User: The target is a lipoprotein SmpA/OmlA domain-containing protein from an unclassified Maribacter.

Target sequence: MIFIFYLSCQRESKSKEYIIENEIAYPMSQDQVIKKIGLPDSVSTEDYDTGSFGKRKREIYHYGRHQLIFSHHGIYKGLKSK

Starting minibinder: SVEEEARALMATADEEFRELVRMVLREARKPGHQQILIRLIARLRSQGMSAAQTRFKLGMAMDRLEEEEERAQ

The predicted pose of the binder on its target:
């Protein structure tokens, strides 16, 4: 009886956290990320200096405590989690 | 030279590819970086890539060059 309920729970869809940790990788575009995990809770920007390429802005997609960092060219660079 | 290679590419490319060349010349300040990126555009175009696909590959190459400069500090 109890094992039937556990088997049903094991068929749950992947969580956003699982997808972020296991399926989001360089060099995915912002559109590809949105197709995988949906729209972010918010989007922020930050400045960074690249030397001979000059000052850039990069976008950060916020999914709860996870921050997905995209380069100036809209390419996923990495994850920061709080 | 970078100028000759860019001019040759722009003379035969459609407007979408010309904008990619202009972006490289505007954003990459070192001639060595410009040359690498212009040649990448020319190669991918000759392989039949769309301008959109080429722009994505170009962004990857620029990110790599930016990272290399940061490490060379």
């Amino acid at each position: 009886m109890i094992f039937i309920f556990y088997l049903s729970c094991q068929r749950e869809s992947k969580s956003k956290e699982y997808i972020i940790e296991n399926e989001i990788a360089y060099p995915m575009s912002q559109d590809q990320v949105i197709k995988k995990i949906g729209l972010p809770d918010s989007v922020s920007t930050e400045d960074y200096d690249t030397g001979s390429f000059g000052k850039r802005k990069r976008e950060i997609y916020h999914y709860g405590r996870h921050q997905l960092i995209f380069s100036h060219h809209g390419i996923y660079k990495g994850l920061k989690s709080k | 030279s970078v100028e000759e290679e860019a001019r040759a590419l722009m003379a035969t490319a459609d407007e979408e590819f010309r904008e990619l060349v202009r972006m490289v010349l505007r954003e990459a300040r070192k001639p060595g970086h410009q040359q690498i990126l212009i040649r990448l555009i020319a190669r991918l175009r000759s392989q039949g890539m769309s301008a959109a696909q080429t722009r994505f590959k170009l962004g990857m190459a620029m990110d790599r060059l930016e990272e290399e400069e940061e490490r060379a500090q």

Model: Every structure and effect described here is a computed prediction, with no binding measurements behind it.

User: Does D63E strengthen the binder's hold on the target?

Model: No, predicted binding gets weaker. In the starting design, our template, D63 on helix 4 hydrogen-bonds to the target's S71. Glutamate keeps the charge but reaches one carbon farther, and the variant has no reliable placement on the target. The extra length may fit poorly in this particular template.

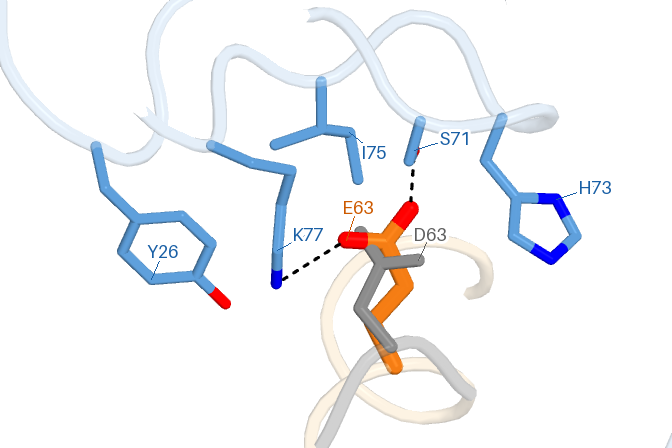
D63E, with the old side chain in gray, the new one in orange, and target residues including S71, H73 and K77 in blue. Dashes in these pictures mark polar contacts in a single prediction; the text goes by what most predictions agree on, which may be fewer bonds.

User: Is L65F harmful or helpful?

Model: Harmful, according to the prediction. L65, on helix 4, rests against the target's F53. Phenylalanine is also hydrophobic, but the binding mode becomes uncertain, perhaps because a rigid ring cannot sit where the leucine does.

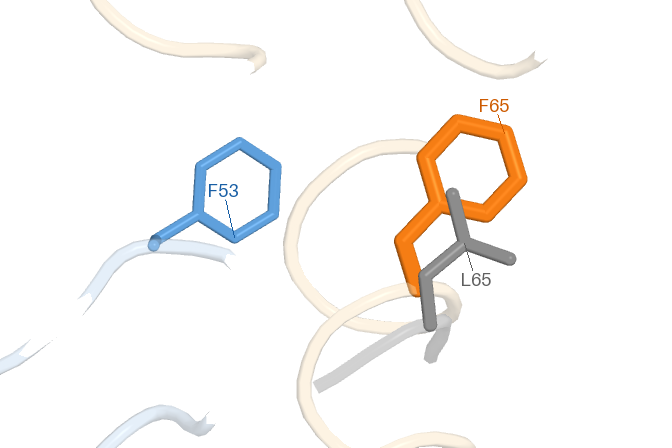
L65F beside the target's F53.

User: Can you tell me whether M60S with E69A improves affinity?

Model: No, predicted affinity drops. Both positions are on helix 4, where M60 touches the target's Y26, P27 and I75, and E69 hydrogen-bonds to the backbone and side chain of its S52. Serine offers little nonpolar surface, and alanine's side chain cannot hydrogen-bond. No convincing complex emerges, and either mutation could be responsible.

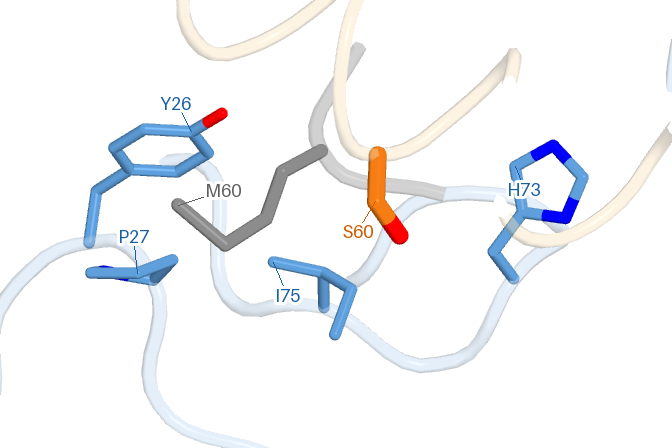
M60S with the target's Y26, P27, H73 and I75.

User: Does the H33N design bind more tightly or more loosely than the template?

Model: More loosely, in the model. H33, on helix 3, leans on the target's F53, whereas the asparagine variant cannot be placed with confidence. A small amide is probably a poorer partner for that ring than histidine's flat face.

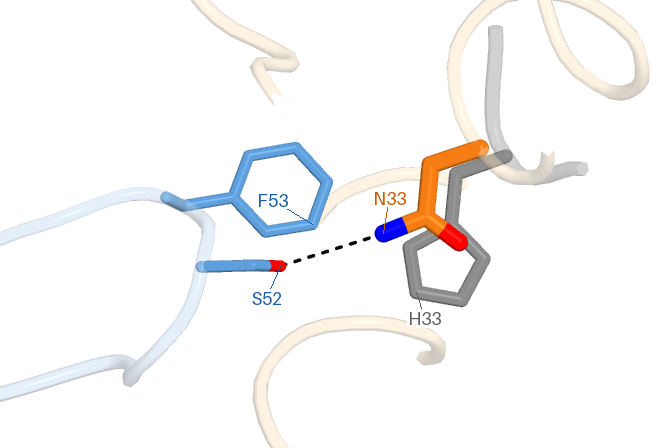
H33N near the target's S52 and F53.

User: In the model, does L65A tighten or loosen the complex?

Model: It loosens the modelled complex. Alanine removes most of the side chain that meets the target's F53, and no dependable binding mode remains. Since phenylalanine also fares worse, position 65 seems to favor leucine's size and shape.

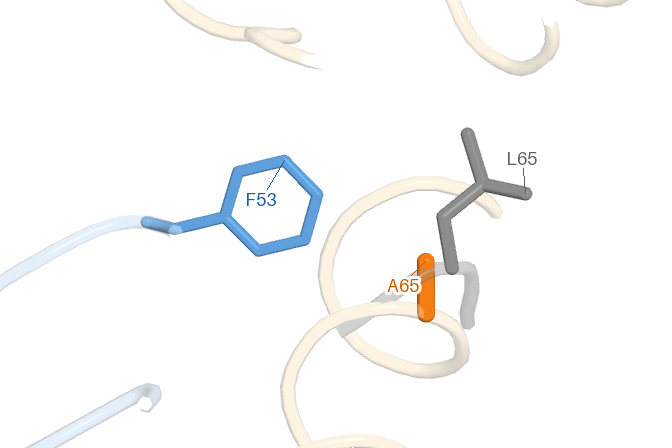
L65A next to the target's F53.

User: Up, down or flat: how does D63N affect binding?

Model: Down, as predicted by the model. Asparagine could in principle keep aspartate's hydrogen bond to the target's S71, yet the binder's position becomes uncertain. The two side chains are similar in size, which suggests that the negative charge matters, possibly because the target's K77 is nearby.

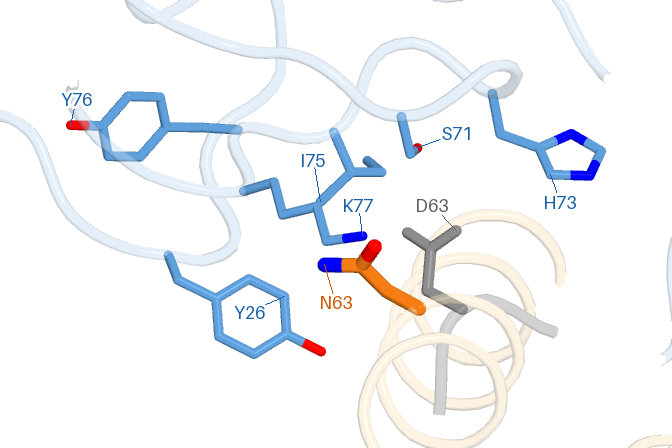
D63N among target residues including Y26, S71, H73 and K77.

User: Do M62H and D63T together strengthen binding?

Model: No, computed binding weakens. M62, on helix 4, lies against the target's F53 and H73, while D63 bonds to its S71. This design swaps a flexible nonpolar chain for a polar ring and removes the neighboring charge. It yields no trustworthy complex, and the two effects cannot be separated.

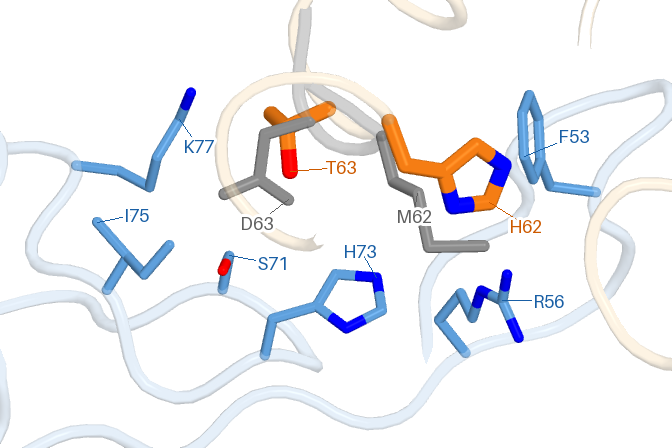
M62H and D63T laid onto the template's pose, with target residues including F53, S71 and H73.

User: Is M62I plus E69N harmful or helpful?

Model: Harmful, the model suggests. Isoleucine puts a branched chain where M62 meets the target's F53 and H73, and asparagine may be too short for the bonds E69 makes to its S52. With no settled placement to inspect, both explanations are tentative. The starting design is still the template.

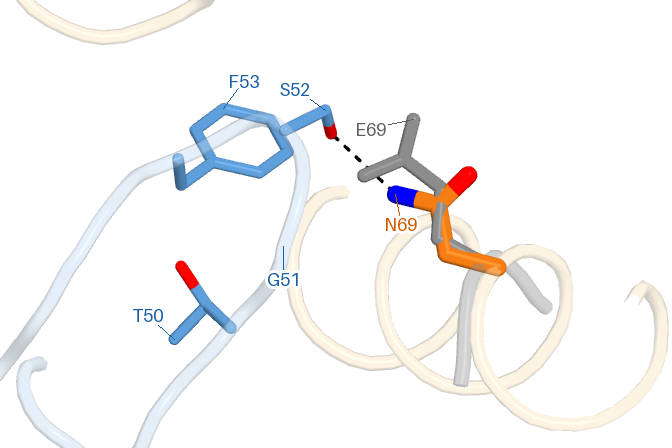
E69N with the target's T50, G51, S52 and F53.

User: I'd like to know whether G59Y with E66Q improves affinity.

Model: Yes, predicted affinity improves, and this design becomes the template. On helix 4, G59 only grazes the target's H73 and I75, whereas tyrosine sits against both, plausibly filling empty space. Q66 keeps glutamate's contacts with the target's T50 and F53 but gives up its salt bridge to R56.

Elsewhere, the binder's E27 trades its own R56 salt bridge for hydrogen bonds to the target's H72 and H73, and the binder's R29 gains a backbone-to-backbone bond with S52. The binder's M60 and D63 let go of I75 and S71, respectively. This design alone cannot divide the credit between the mutations.

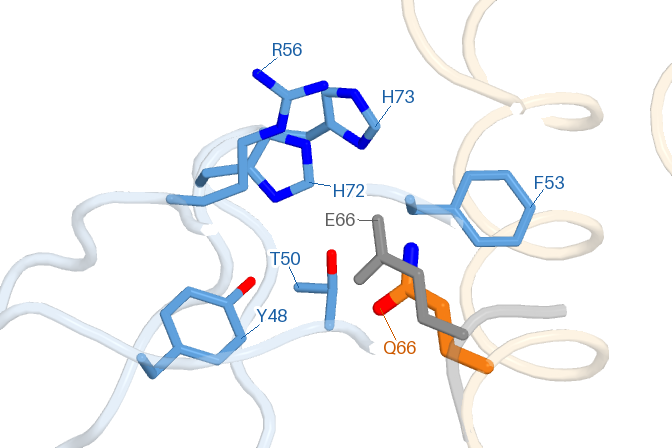
E66Q surrounded by target residues including T50, F53, R56 and H72.

User: Does F56W make the binder hold on more tightly or more loosely?

Model: More tightly, by prediction, so it is carried forward. In the template, F56 on helix 4 touches the target's P27 and I75. Tryptophan touches S29 and I75, and a hydrogen bond from the binder's H33 to the target's S52 disappears. The larger ring may cover this loop surface more fully.

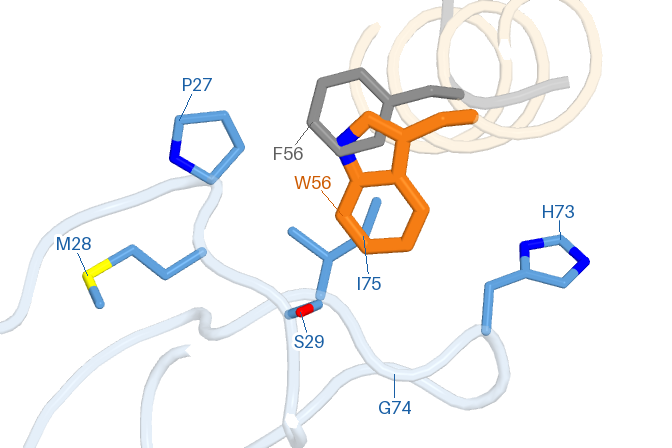
F56W with target residues including P27, M28, S29 and I75.

User: Does Y59V tighten or loosen the modelled complex?

Model: It loosens the modelled complex greatly. Y59 lies against the target's H73 and I75, and with valine the binder finds no clear seat. A short, branched side chain probably cannot span that gap, and it is also less suited to a helix. This supports a real contribution from the tyrosine.

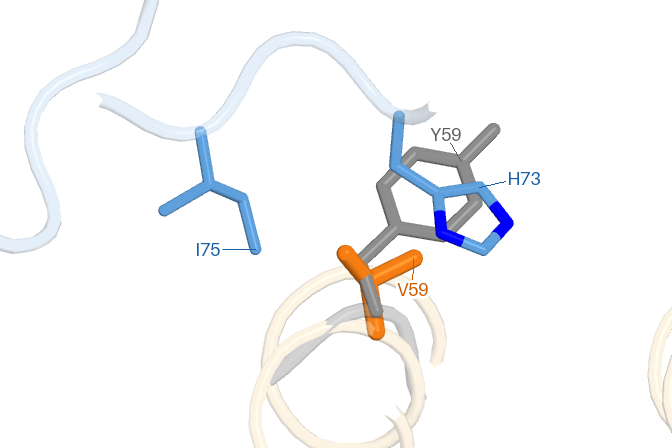
Y59V beside the target's H73 and I75.

User: Up, down or flat: what does E69N alone do to binding?

Model: Down, and sharply, in the prediction. E69 touches the target's S52 and hydrogen-bonds to both its backbone and its side chain, while the variant has no reliable bound structure. Asparagine can form hydrogen bonds too, so glutamate's reach, its charge or both appear to be needed.

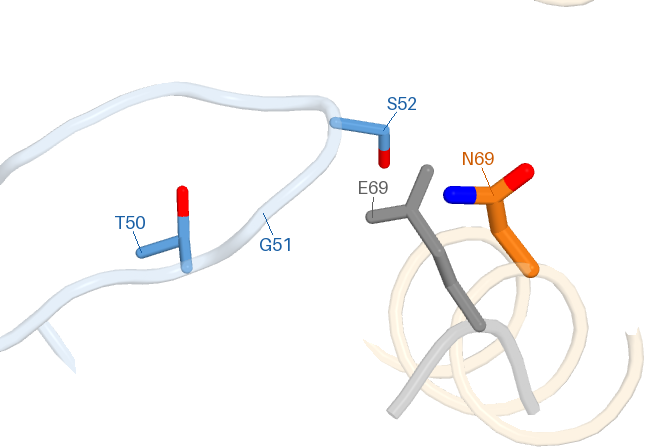
E69N near the target's T50, G51 and S52.

User: Does M60Q with D63E strengthen binding?

Model: No, predicted binding stays about the same, and the template is kept. Here M60 touches the target's P27, and glutamine touches both P27 and I75. D63 hydrogen-bonds to the target's Y26 and forms a salt bridge with K77; glutamate keeps the bridge but bonds to S71 and H73 instead. The binder's W56 gains contact with M28, while its R29 loses the backbone bond to S52 and its L37 leaves F53.

Gains and losses may cancel. D63E hurts the starting design, so its effect seems to depend on the surroundings, whether the newer template or Q60.

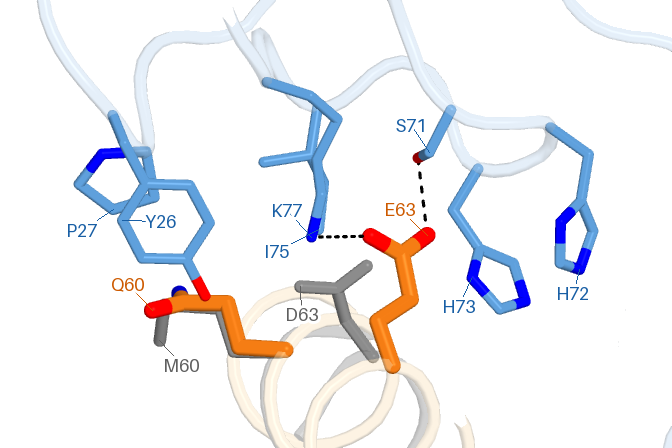
D63E and M60Q with target residues including Y26, P27, S71, H73 and K77.

User: Is M23Y together with E70M harmful or helpful?

Model: Very helpful, according to the model, and this design becomes the template. Neither original residue has a lasting contact with the target. Y23, on helix 2, now rests on the target's H73 and hydrogen-bonds to it, while M70, on helix 4, lies along the strand residues D49 and T50.

The binder's E27 regains its salt bridge to R56 and loses its bond to H73, and the binder's R29 and L37 lose their backbone bond to S52 and contact with F53, respectively. Recruiting idle positions probably explains the gain, though each mutation's share is unknown.

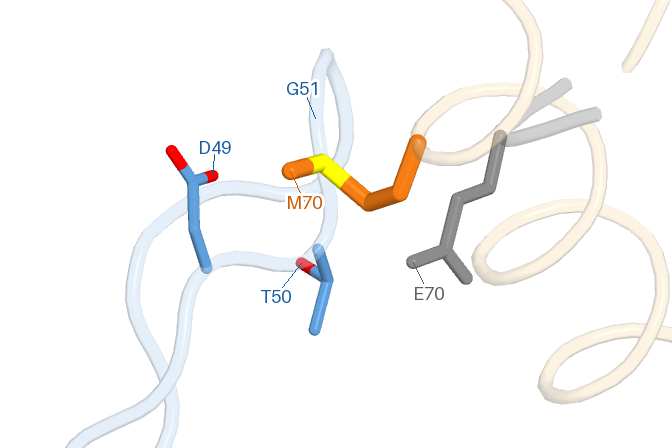
E70M alongside the target's D49, T50 and G51.

User: Could you tell me whether V2A improves affinity?

Model: No, computed affinity drops. Position 2 is on helix 1, and neither valine nor alanine makes a persistent contact with the target. The contacts do not explain this result.

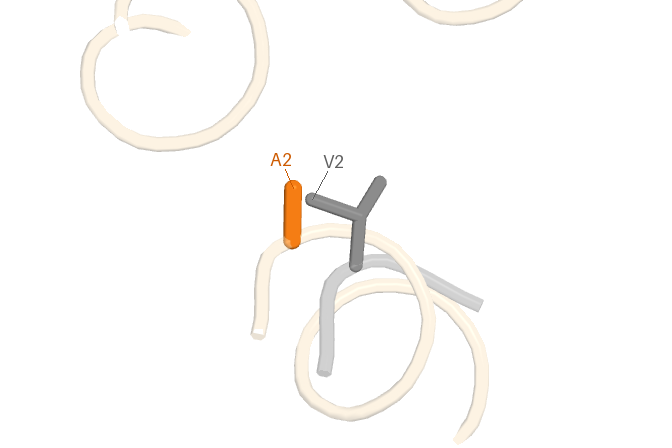
V2A, with no target residue close enough to be drawn.

User: Does the design with Y59F and M62V bind more tightly or more loosely than the template?

Model: More loosely, the model predicts. F59 still meets the target's H73, and V62 still meets its F53 and H73, but their neighbors shift. The binder's M60 loses Y26 and I75, and its D63 exchanges the bond to S71 for one to Y26 and a salt bridge with K77. The missing hydroxyl, the shorter chain at 62 or both may alter how helix 4 sits.

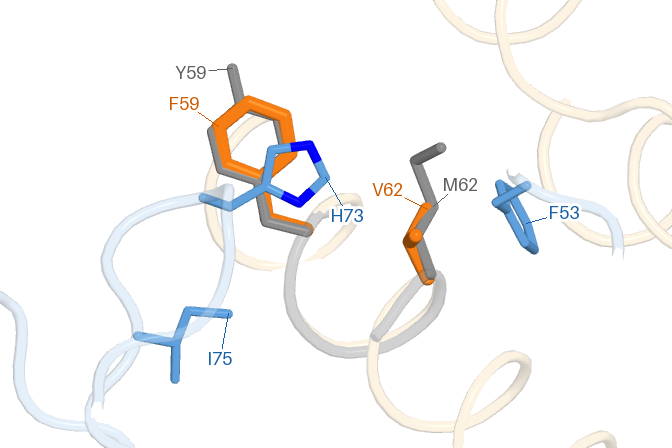
M62V and Y59F with the target's F53, H73 and I75.

User: In the computation, does Y59H tighten or loosen the complex?

Model: It loosens the computed complex by a wide margin. Like tyrosine, histidine touches the target's H73, and it even adds a backbone hydrogen bond with that residue, so the contacts alone do not account for the loss. Taken with Y59V, the result suggests that a large ring matters here.

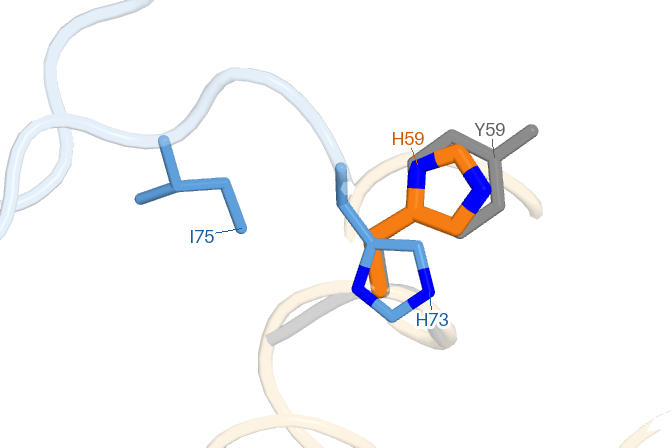
Y59H next to the target's H73 and I75.

User: Up, down or flat: how does E27W with M60F affect binding?

Model: Far down, in the prediction. On helix 2, W27 lies against the target's R56 but cannot form glutamate's salt bridge. F60 keeps methionine's contacts with the target's Y26 and P27 but misses I75.

The binder's D63 also loses its bonds to S71 and H73, and its Q66 loses one to H72. New bonds from the binder's Y23, R29 and D63 to the target's R56, S52 and Y26, respectively, apparently do not compensate. Either bulky replacement could be disturbing the polar network.

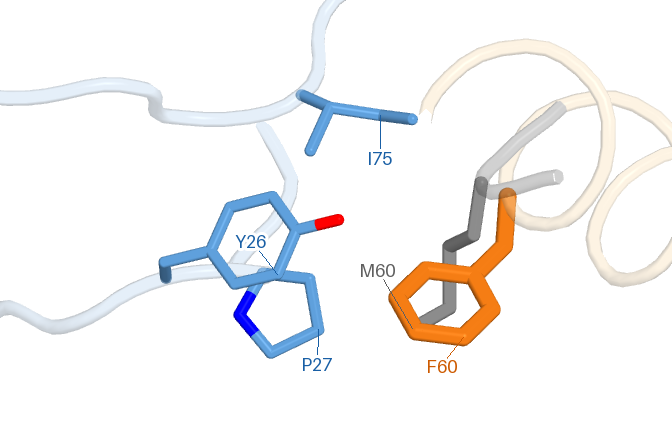
M60F with the target's Y26, P27 and I75.

User: Which design is best overall, and what does this target want from a binder?

Model: The best design carries M23Y, F56W, G59Y, E66Q and E70M. It is predicted to bind far better than the start, with a confidently modelled interface.

Final sequence: SVEEEARALMATADEEFRELVRYVLREARKPGHQQILIRLIARLRSQGMSAAQTRWKLYMAMDRLQEEEMRAQ

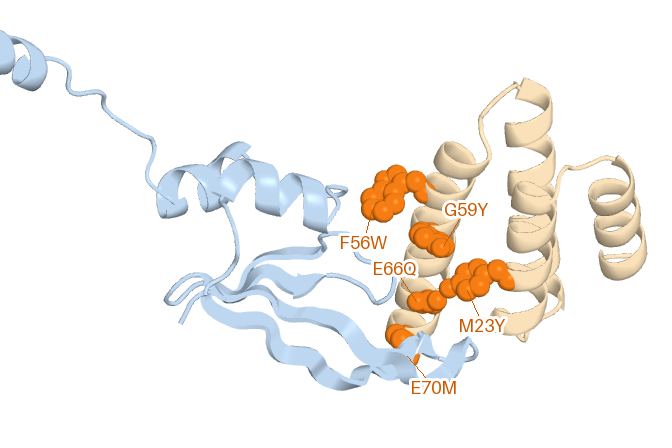
The whole final complex, with the target in pale blue, the binder in pale orange and the side chains that differ from the start as orange spheres.

The predictions favor an interface carried mainly by helix 4, with support from helices 2 and 3. Large aromatic side chains suit the target's loops: tryptophan at binder position 56 against M28, S29 and I75, and tyrosine at 59 against H73. Tyrosine at 23 and methionine at 70, assessed only as a pair, add contacts with H73 and with D49 and T50. The target's F53 is surrounded by the binder's A28, H33, M62, L65 and Q66, with histidine at 33 and leucine at 65 preferred to the replacements tried. The binder's flexible M60 covers the target's Y26, P27 and I75.

Among polar contacts, the predictions favor glutamate at 69 for the target's S52 and an acidic residue at 63 near S71 and H73. The best design also pairs its E27 and E67 with the target's R56 and K77, and its Q66 hydrogen-bonds to H72.

They argue against smaller residues at 59, shortening and neutralizing E69, removing the charge at 63, resizing L65, and placing bulky rings at 27 and 60 together. Every design that replaces M62 also fares worse, though always alongside another mutation.